# Replacing side chains in a nanobody against a CheX-like protein

The target is a bacterial chemotaxis phosphatase CheX-like domain-containing protein.

Target sequence: MGNVKEILAESIFEVFERMFFIFLEPGGQAPVHDYEAAIRFDGPRRGTIRILFTRPVARLMVRNMLGLDNGAVTEQQVADCVKEAANMVSGNFLVHLDASKKFTMSLPEFSARPSPPQAGPGDALLFDFDCEAGKMRVVLEMQA

Starting nanobody, numbered sequentially along the chain: EVQLVESGGGLVQAGGSLRLSCVASGIDISNHPMAWYRQPPGNERDWVATILTYATFYADSVKGRFTVSRDNAKNTLYLQMNSLEPEDTATYYCWDKYDRIWGQGTLVTVSS

The two are predicted to dock like this:
Amino acid sequence: MGNVKEILAESIFEVFERMFFIFLEPGGQAPVHDYEAAIRFDGPRRGTIRILFTRPVARLMVRNMLGLDNGAVTEQQVADCVKEAANMVSGNFLVHLDASKKFTMSLPEFSARPSPPQAGPGDALLFDFDCEAGKMRVVLEMQA
Amino acid sequence: EVQLVESGGGLVQAGGSLRLSCVASGIDISNHPMAWYRQPPGNERDWVATILTYATFYADSVKGRFTVSRDNAKNTLYLQMNSLEPEDTATYYCWDKYDRIWGQGTLVTVSS
């Protein structure tokens, strides 16, 4: 899990900086997240990556991804962009975790009312991030 | 060498159609967020269309007339342009948002 933590963190920073021009810092928990995108993966290891977003972060992601100048953002655009983020983070993570292994990934799933984060077992990793626009959380659950 | 090369531009009469291609070499663009922009003569670049893994988006001025697509086996992004108008005259560029790479551009001229 130590090397896994570093690989996942690097994938998160890379994707958000390159695709969304969002600079994340380690941060505190948000009281409420507004959106979730989730991907399951299987193969040599099985697990789930959930990314949770406050609304201002999700809106900034849409503007930066689509080159929009104004703040007009639809819920469908949010869903599409946060699912894309989950897809890219998960793909980047799995390639760097073990490029010689064959992983499969589910289609990303979106929720506008994510379940509250819960205390994970010892194998779950939880990251909280701050950025200028708001807060974000990533949860990795991975089994042997 | 990493590059994006557009082709398919040219002179077409109003109401006509063109298909632009953007071929990537040195990188794999299969699942990258990609976009088309255009620069009318004497103006700034304007966003035209974006293609994500699971969605496409269009500027209001081209919606219903233009279609963005890709062929992952050919590492190629396409822009199908129908019902062309003189206002569509511009140099068209493809853009890889993940790698931050612009193509060289292809000129489209729409005559009345």
């Amino acid at each position: 899990m130590g090397n896994v933590k570093e690989i996942l963190a690097e994938s998160i920073f890379e994707v958000f900086e390159r695709m969304f021009f969002i600079f994340l810092e380690p941060g505190g928990q948000a009281p409420v997240h507004d959106y979730e995108a989730a991907i399951r993966f299987d193969g040599p290891r099985r697990g789930t990556i959930r990314i949770l977003f406050t609304r201002p972060v999700a809106r900034l992601m849409v503007r930066n991804m689509l080159g929009l100048d104004n703040g007009a953002v639809t819920e469908q655009q949010v869903a599409d962009c946060v699912k894309e983020a989950a897809n890219m983070v998960s793909g980047n993570f799995l390639v760097h975790l073990d490029a010689s292994k064959k992983f499969t990934m589910s289609l990303p799933e979106f929720s506008a009312r994510p379940s509250p984060p819960q205390a994970g077992p010892g194998d779950a990793l939880l990251f909280d991030f701050d950025c200028e626009a708001g807060k974000m959380r990533v949860v990795l659950e991975m089994q042997a | 060498e990493v590059q994006l090369v557009e082709s398919g531009g040219g002179l077409v009469q109003a109401g006509g159609s063109l298909r632009l291609s953007c071929v990537a070499s040195g990188i794999d663009i299969s699942n990258h967020p990609m976009a088309w922009y255009r620069q009318p003569p004497g103006n700034e670049r304007d966003w035209v269309a974006t293609i994500l893994t699971y969605a496409t988006f269009y500027a209001d001025s081209v919606k219903g007339r233009f279609t963005v697509s890709r062929d992952n086996a050919k590492n190629t992004l396409y822009l199908q342009m129908n019902s062309l108008e003189p206002e569509d005259t511009a140099t068209y560029y493809c853009w890889d948002k993940y790698d931050r790479i612009w193509g060289q551009g292809t000129l489209v001229t729409v005559s009345s």

All structures and outcomes here are computed predictions; none comes from a laboratory measurement.

## Tyr54→Arg + Asp99→Phe

What happens with Tyr54→Arg + Asp99→Phe, in CDR2 and CDR3? The mutant ranks worse than the starting design, which remains the running best. Tyr54 originally rests against the target's Leu107 and Pro108, while Asp99 grazes its Arg18. The mutant cannot be placed reliably, and neither replacement can be blamed alone.

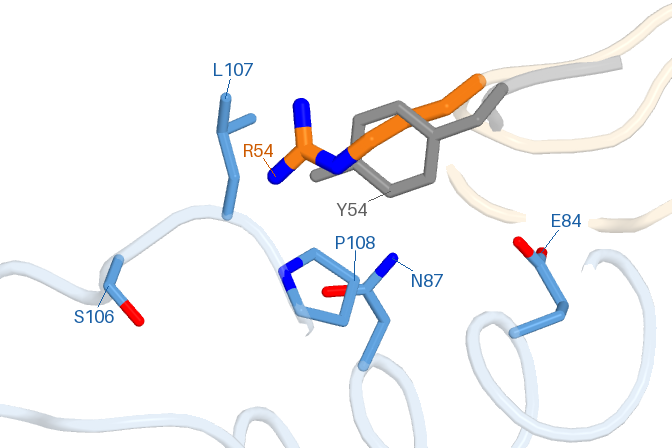
Tyr54→Arg near target Leu107 and Pro108, with the old side chain gray, the new one orange and target residues blue. These views use one predicted model apiece and draw its polar contacts as dashes; the text goes by what most predictions agree on, which may be fewer bonds.

## Thr53→Gly + Arg100→Tyr

How does Thr53→Gly + Arg100→Tyr fare in the same loops? It scores below the starting design and is dropped. Glycine removes a side chain that hydrogen-bonds to target Glu84, and tyrosine replaces an arginine lying against target Phe21. Either could matter, but the new binding geometry is uncertain.

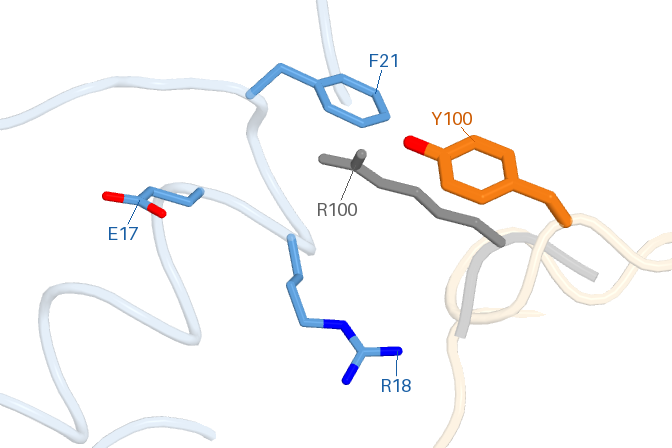
Arg100→Tyr beside target Glu17, Arg18 and Phe21.

## Lys97→Gln

What does Lys97→Gln do in CDR3? The modelled interface improves, making this the running best. Lysine hydrogen-bonds to the backbone of target Met65; glutamine bonds to that of target Met19 and touches both methionines. A shorter, neutral side chain may suit these nonpolar surroundings. The binder's Trp47 also gains contact with target Leu68.

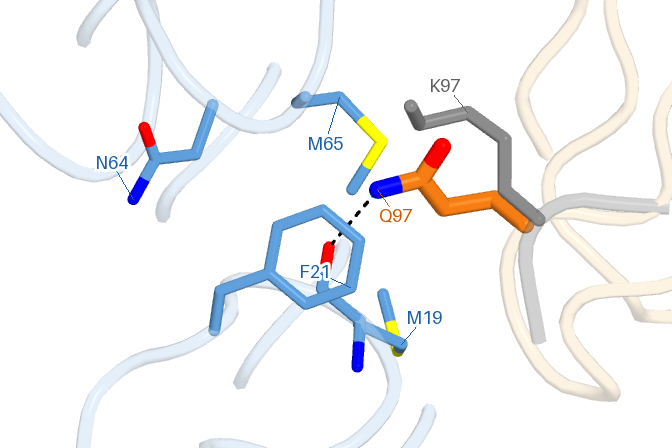
Lys97→Gln among target Met19, Phe21 and Met65.

## Tyr54→Phe + Tyr98→Trp

And two aromatic replacements, Tyr54→Phe + Tyr98→Trp? Together they are expected to enhance affinity, and both are kept. In CDR2, Phe54 retains target Leu107, adds Asn87 and Pro108, and hydrogen-bonds through its backbone to Glu84. In CDR3, Trp98 gives up tyrosine's hydrogen bonds to target Glu14 and Asn92, but lies against Glu14 as well as Val15, Arg18, Met19 and Met88. The credit belongs to the pair.

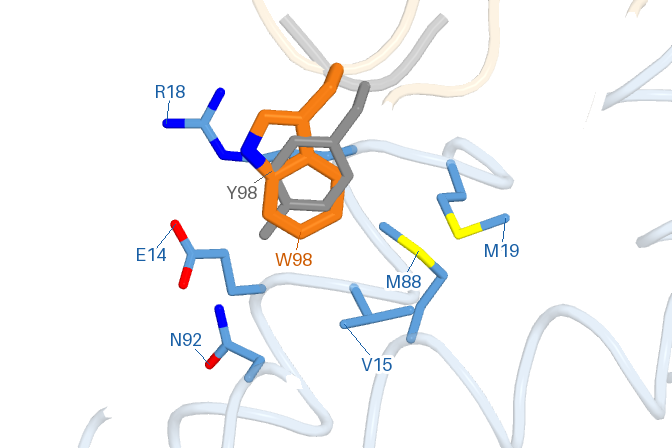
Tyr98→Trp with target Glu14, Val15, Arg18, Met19, Met88 and Asn92.

## Trp98→Phe

Where does a smaller ring, Trp98→Phe, lead? Computed binding goes down, so tryptophan stays. Phenylalanine meets the same target residues but loses the backbone hydrogen bond to Arg18, and binder Phe54 loses its bond to target Glu84. The larger ring probably fills this helical surface better.

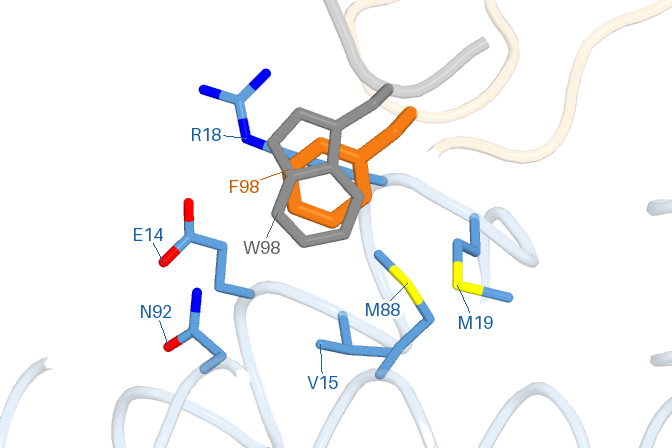
Trp98→Phe facing target Val15, Arg18, Met19 and Met88.

## Arg100→Leu

What follows from Arg100→Leu in CDR3? The modelled interface deteriorates, and arginine is retained. Both side chains reach target Phe21, but in the running best arginine also hydrogen-bonds to the backbone of target Glu17. Leucine's side chain cannot, which may account for the decline.

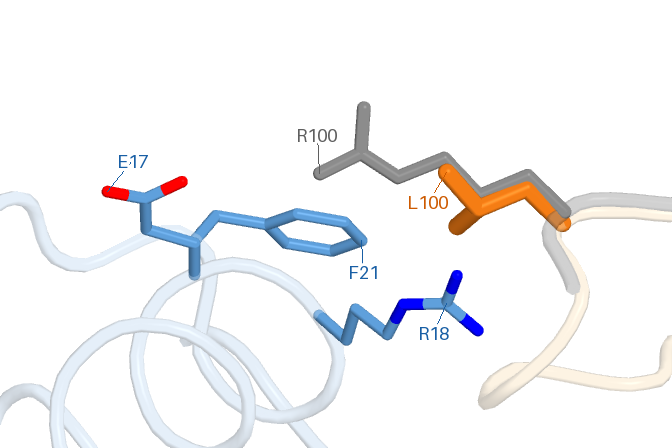
Arg100→Leu near target Glu17, Arg18 and Phe21.

## Leu52→Met

How does Leu52→Met in CDR2 compare? It ranks about level and is not adopted. Methionine keeps leucine's contacts with target Met65 and Glu84 and adds Met19, while a hydrogen bond to Glu84 passes from binder Thr53 to the backbone of binder Ala55. Another hydrophobic residue of similar size seems acceptable.

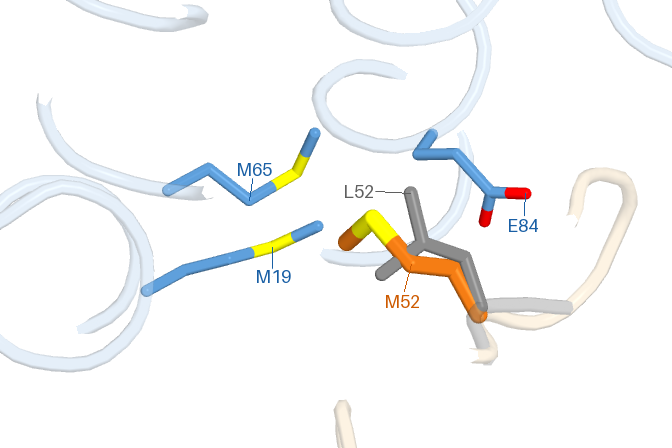
Leu52→Met among target Met19, Met65 and Glu84.

## Phe54→Met

What if Phe54→Met trades a ring for a flexible chain? Computed binding hardly changes, and Phe54 stays. Methionine loses target Leu107 but leans on Glu84 and still meets Asn87 and Pro108. Binder Thr53 gains a hydrogen bond to target Asn87, so gains may offset the loss.

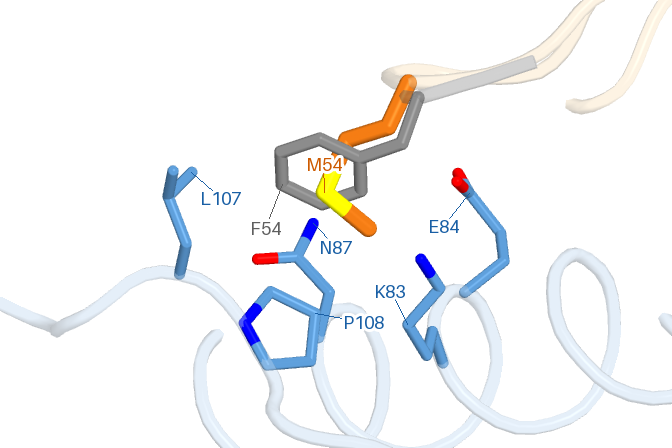
Phe54→Met with target Glu84, Asn87, Leu107 and Pro108.

## Leu52→His + Phe54→Thr

How does CDR2 respond to Leu52→His + Phe54→Thr? The mutant scores far below the running best and is discarded. Leu52 had touched target Met65 and Glu84, and Phe54 the target's Asn87, Leu107 and Pro108. Making both positions more polar may spoil that fit, though no dependable structure emerges to show it.

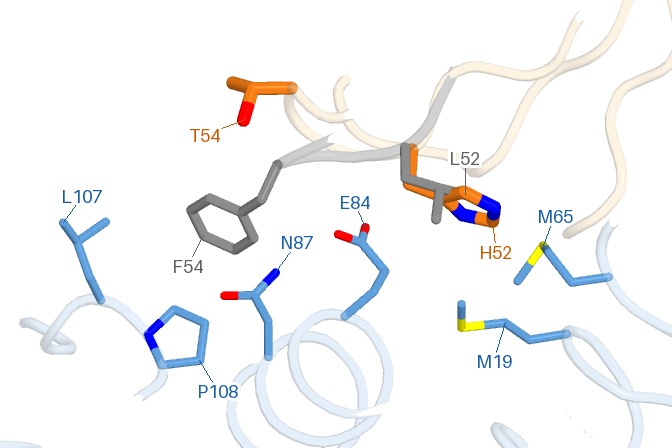
Leu52→His + Phe54→Thr overlaid on the earlier pose, near target Met65, Glu84 and Pro108.

## Leu52→Lys + Phe54→His

What about Leu52→Lys + Phe54→His? This pair is expected to reduce affinity sharply and is also dropped. Lysine might in principle pair with target Glu84, but the prediction settles on no convincing arrangement. Losing hydrophobic surface at both positions is a plausible cause.

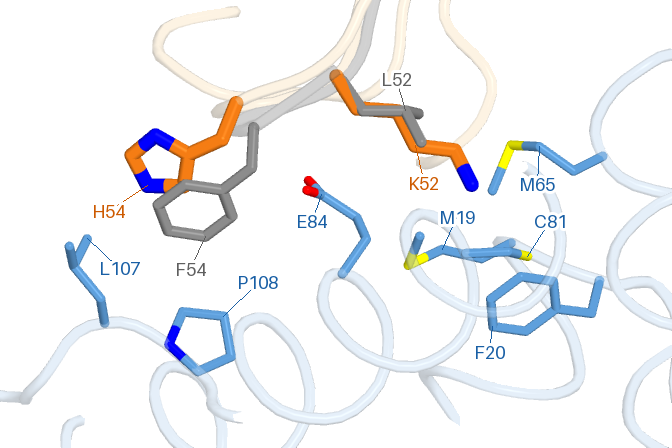
Leu52→Lys + Phe54→His overlaid on the earlier pose, near target Met65, Glu84 and Leu107.

## Phe54→Asn + Asp99→Tyr

Where does Phe54→Asn + Asp99→Tyr land? It ranks far worse, leaving the running best unchanged. Asn54 only skims the target around Glu84 and Pro108, without phenylalanine's close fit. Tyr99 merely brushes target Arg18, with which Asp99 forms a salt bridge in the running best. The two losses cannot be weighed separately.

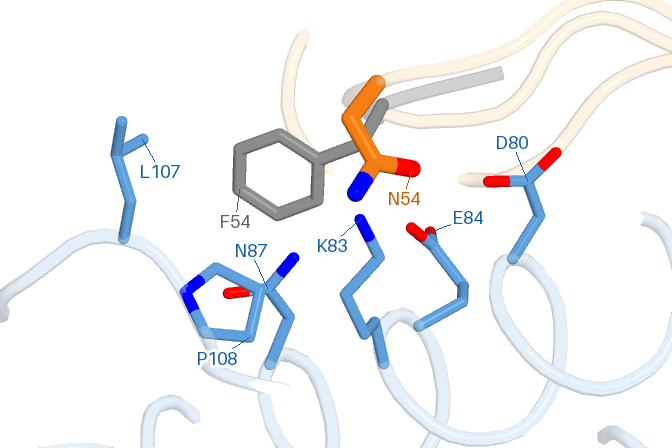
Phe54→Asn beside target Glu84, Asn87, Leu107 and Pro108.

## Phe54→His

What does Phe54→His do alone? Computed binding goes down, and phenylalanine remains. Histidine makes only glancing contact with target Asn87, Leu107 and Pro108, where phenylalanine sits closely. A smaller, more polar ring appears less suited to this partly hydrophobic patch.

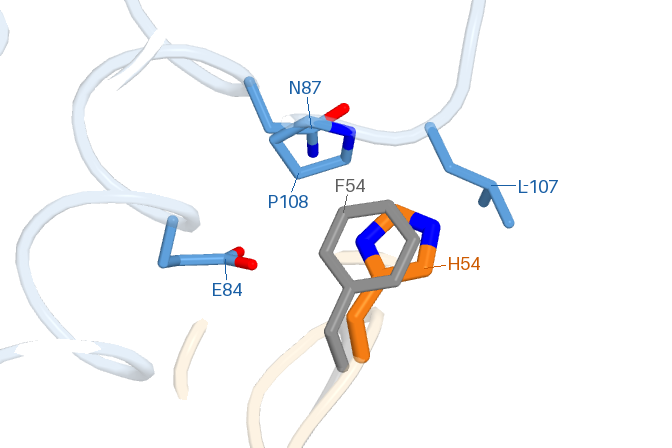
Phe54→His near target Glu84, Asn87, Leu107 and Pro108.

## Phe57→Leu

And Phe57→Leu, further along CDR2? The modelled interface improves greatly, giving a new running best. Phenylalanine touches target Leu66, Gln77 and Asp80, whereas leucine keeps only Gln77. Elsewhere, the binder's framework Tyr37 gains a hydrogen bond to the backbone of target Leu66, and binder Leu52 reaches target Asp80. Other contacts vanish, including binder Phe54's backbone bond to target Glu84. A smaller side chain may let the nanobody settle differently, but the contacts do not explain so large a gain.

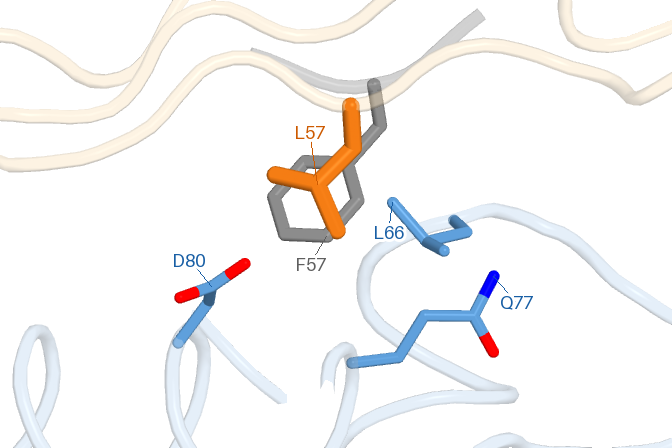
Phe57→Leu with target Leu66, Gln77 and Asp80.

## Phe54→Met alongside Leu57

How does Phe54→Met fare now that the binder carries Leu57? This time it scores below the running best and is dropped. Methionine keeps target Leu107 and Pro108 but loses Asn87, with nothing gained elsewhere. A replacement that is neutral in one background can be costly in another.

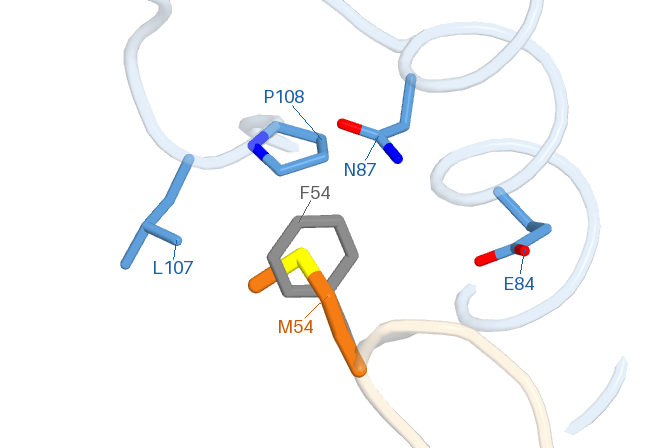
Phe54→Met beside target Glu84, Asn87, Leu107 and Pro108.

## Pro33→Gly + Leu57→Asn

What comes of Pro33→Gly + Leu57→Asn, in CDR1 and CDR2? Computed binding falls steeply, so neither is kept. Asn57 exchanges contact with target Gln77 for a hydrogen bond to Asp80. Gly33 loses proline's contact with target Met19, and binder Gln97 also leaves Met19 for the backbone of target Met65. The new bonds apparently do not compensate, although either replacement could be responsible.

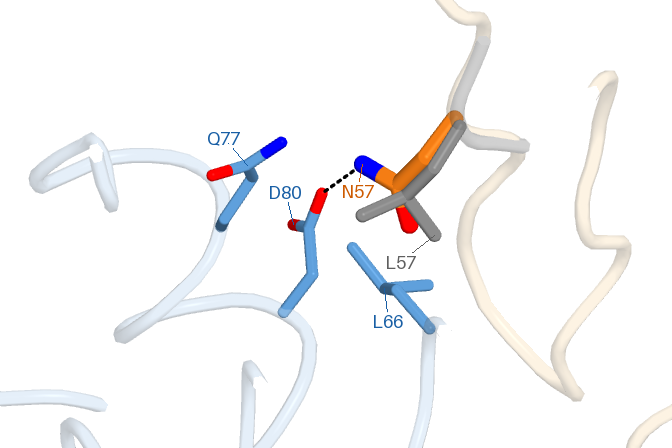
Leu57→Asn near target Leu66, Gln77 and Asp80.

## Leu52→Arg

What does Leu52→Arg do near the target's acidic residues? The mutant ranks far worse and is set aside. Leucine nestles against target Met65, Asp80 and Glu84, whereas arginine yields no trustworthy placement. A long, charged side chain may fit poorly here despite the opposite charges nearby.

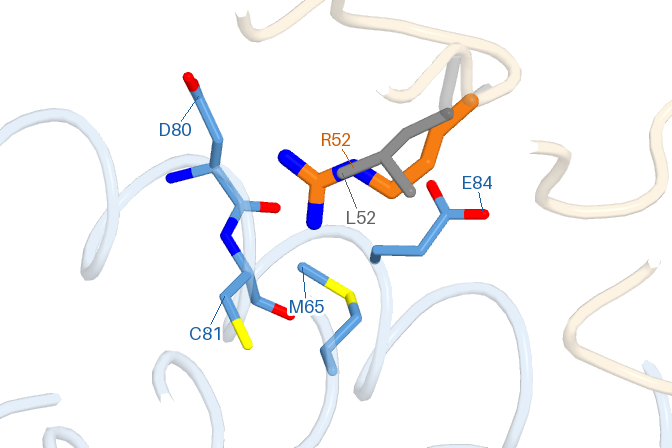
Leu52→Arg overlaid on the earlier pose, among target Met65, Asp80 and Glu84.

## What this target wants from a binder

The best design overall carries Tyr54→Phe + Phe57→Leu + Lys97→Gln + Tyr98→Trp. It ranks far better than the start, and its interface is predicted with confidence.

Final sequence: EVQLVESGGGLVQAGGSLRLSCVASGIDISNHPMAWYRQPPGNERDWVATILTFATLYADSVKGRFTVSRDNAKNTLYLQMNSLEPEDTATYYCWDQWDRIWGQGTLVTVSS

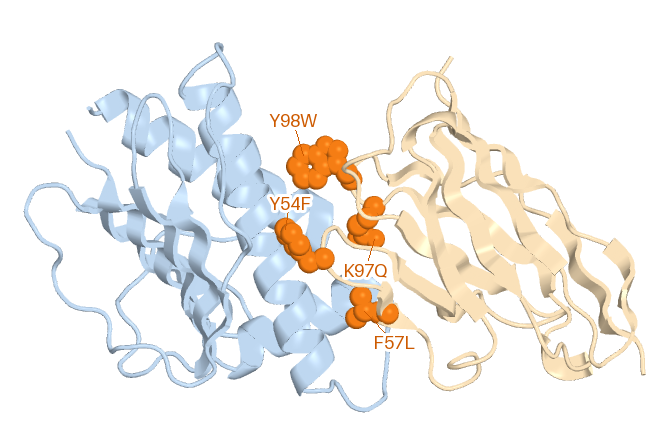
The final complex, with the target pale blue, the binder pale orange and side chains that differ from the start as orange spheres.

In CDR3, the predictions favor a large aromatic residue, Trp98, across target Glu14, Val15, Arg18, Met19 and Met88. They prefer neutral Gln97, bonded to the backbone of target Met19, and arginine over leucine at binder position 100, beside target Phe21.

In CDR2, they favor hydrophobic side chains of particular sizes: Leu52 against target Met65, Phe54 against target Asn87, Leu107 and Pro108, and Leu57 in place of a bulkier ring by target Gln77. The binder's Thr53 hydrogen-bonds to target Glu84, and its Pro33 touches target Met19. Both seem worth keeping, as does binder Asp99, though all three are changed only in double mutants.

The predictions argue against a positive charge at binder position 52, smaller polar residues at 54 and a smaller ring at 98.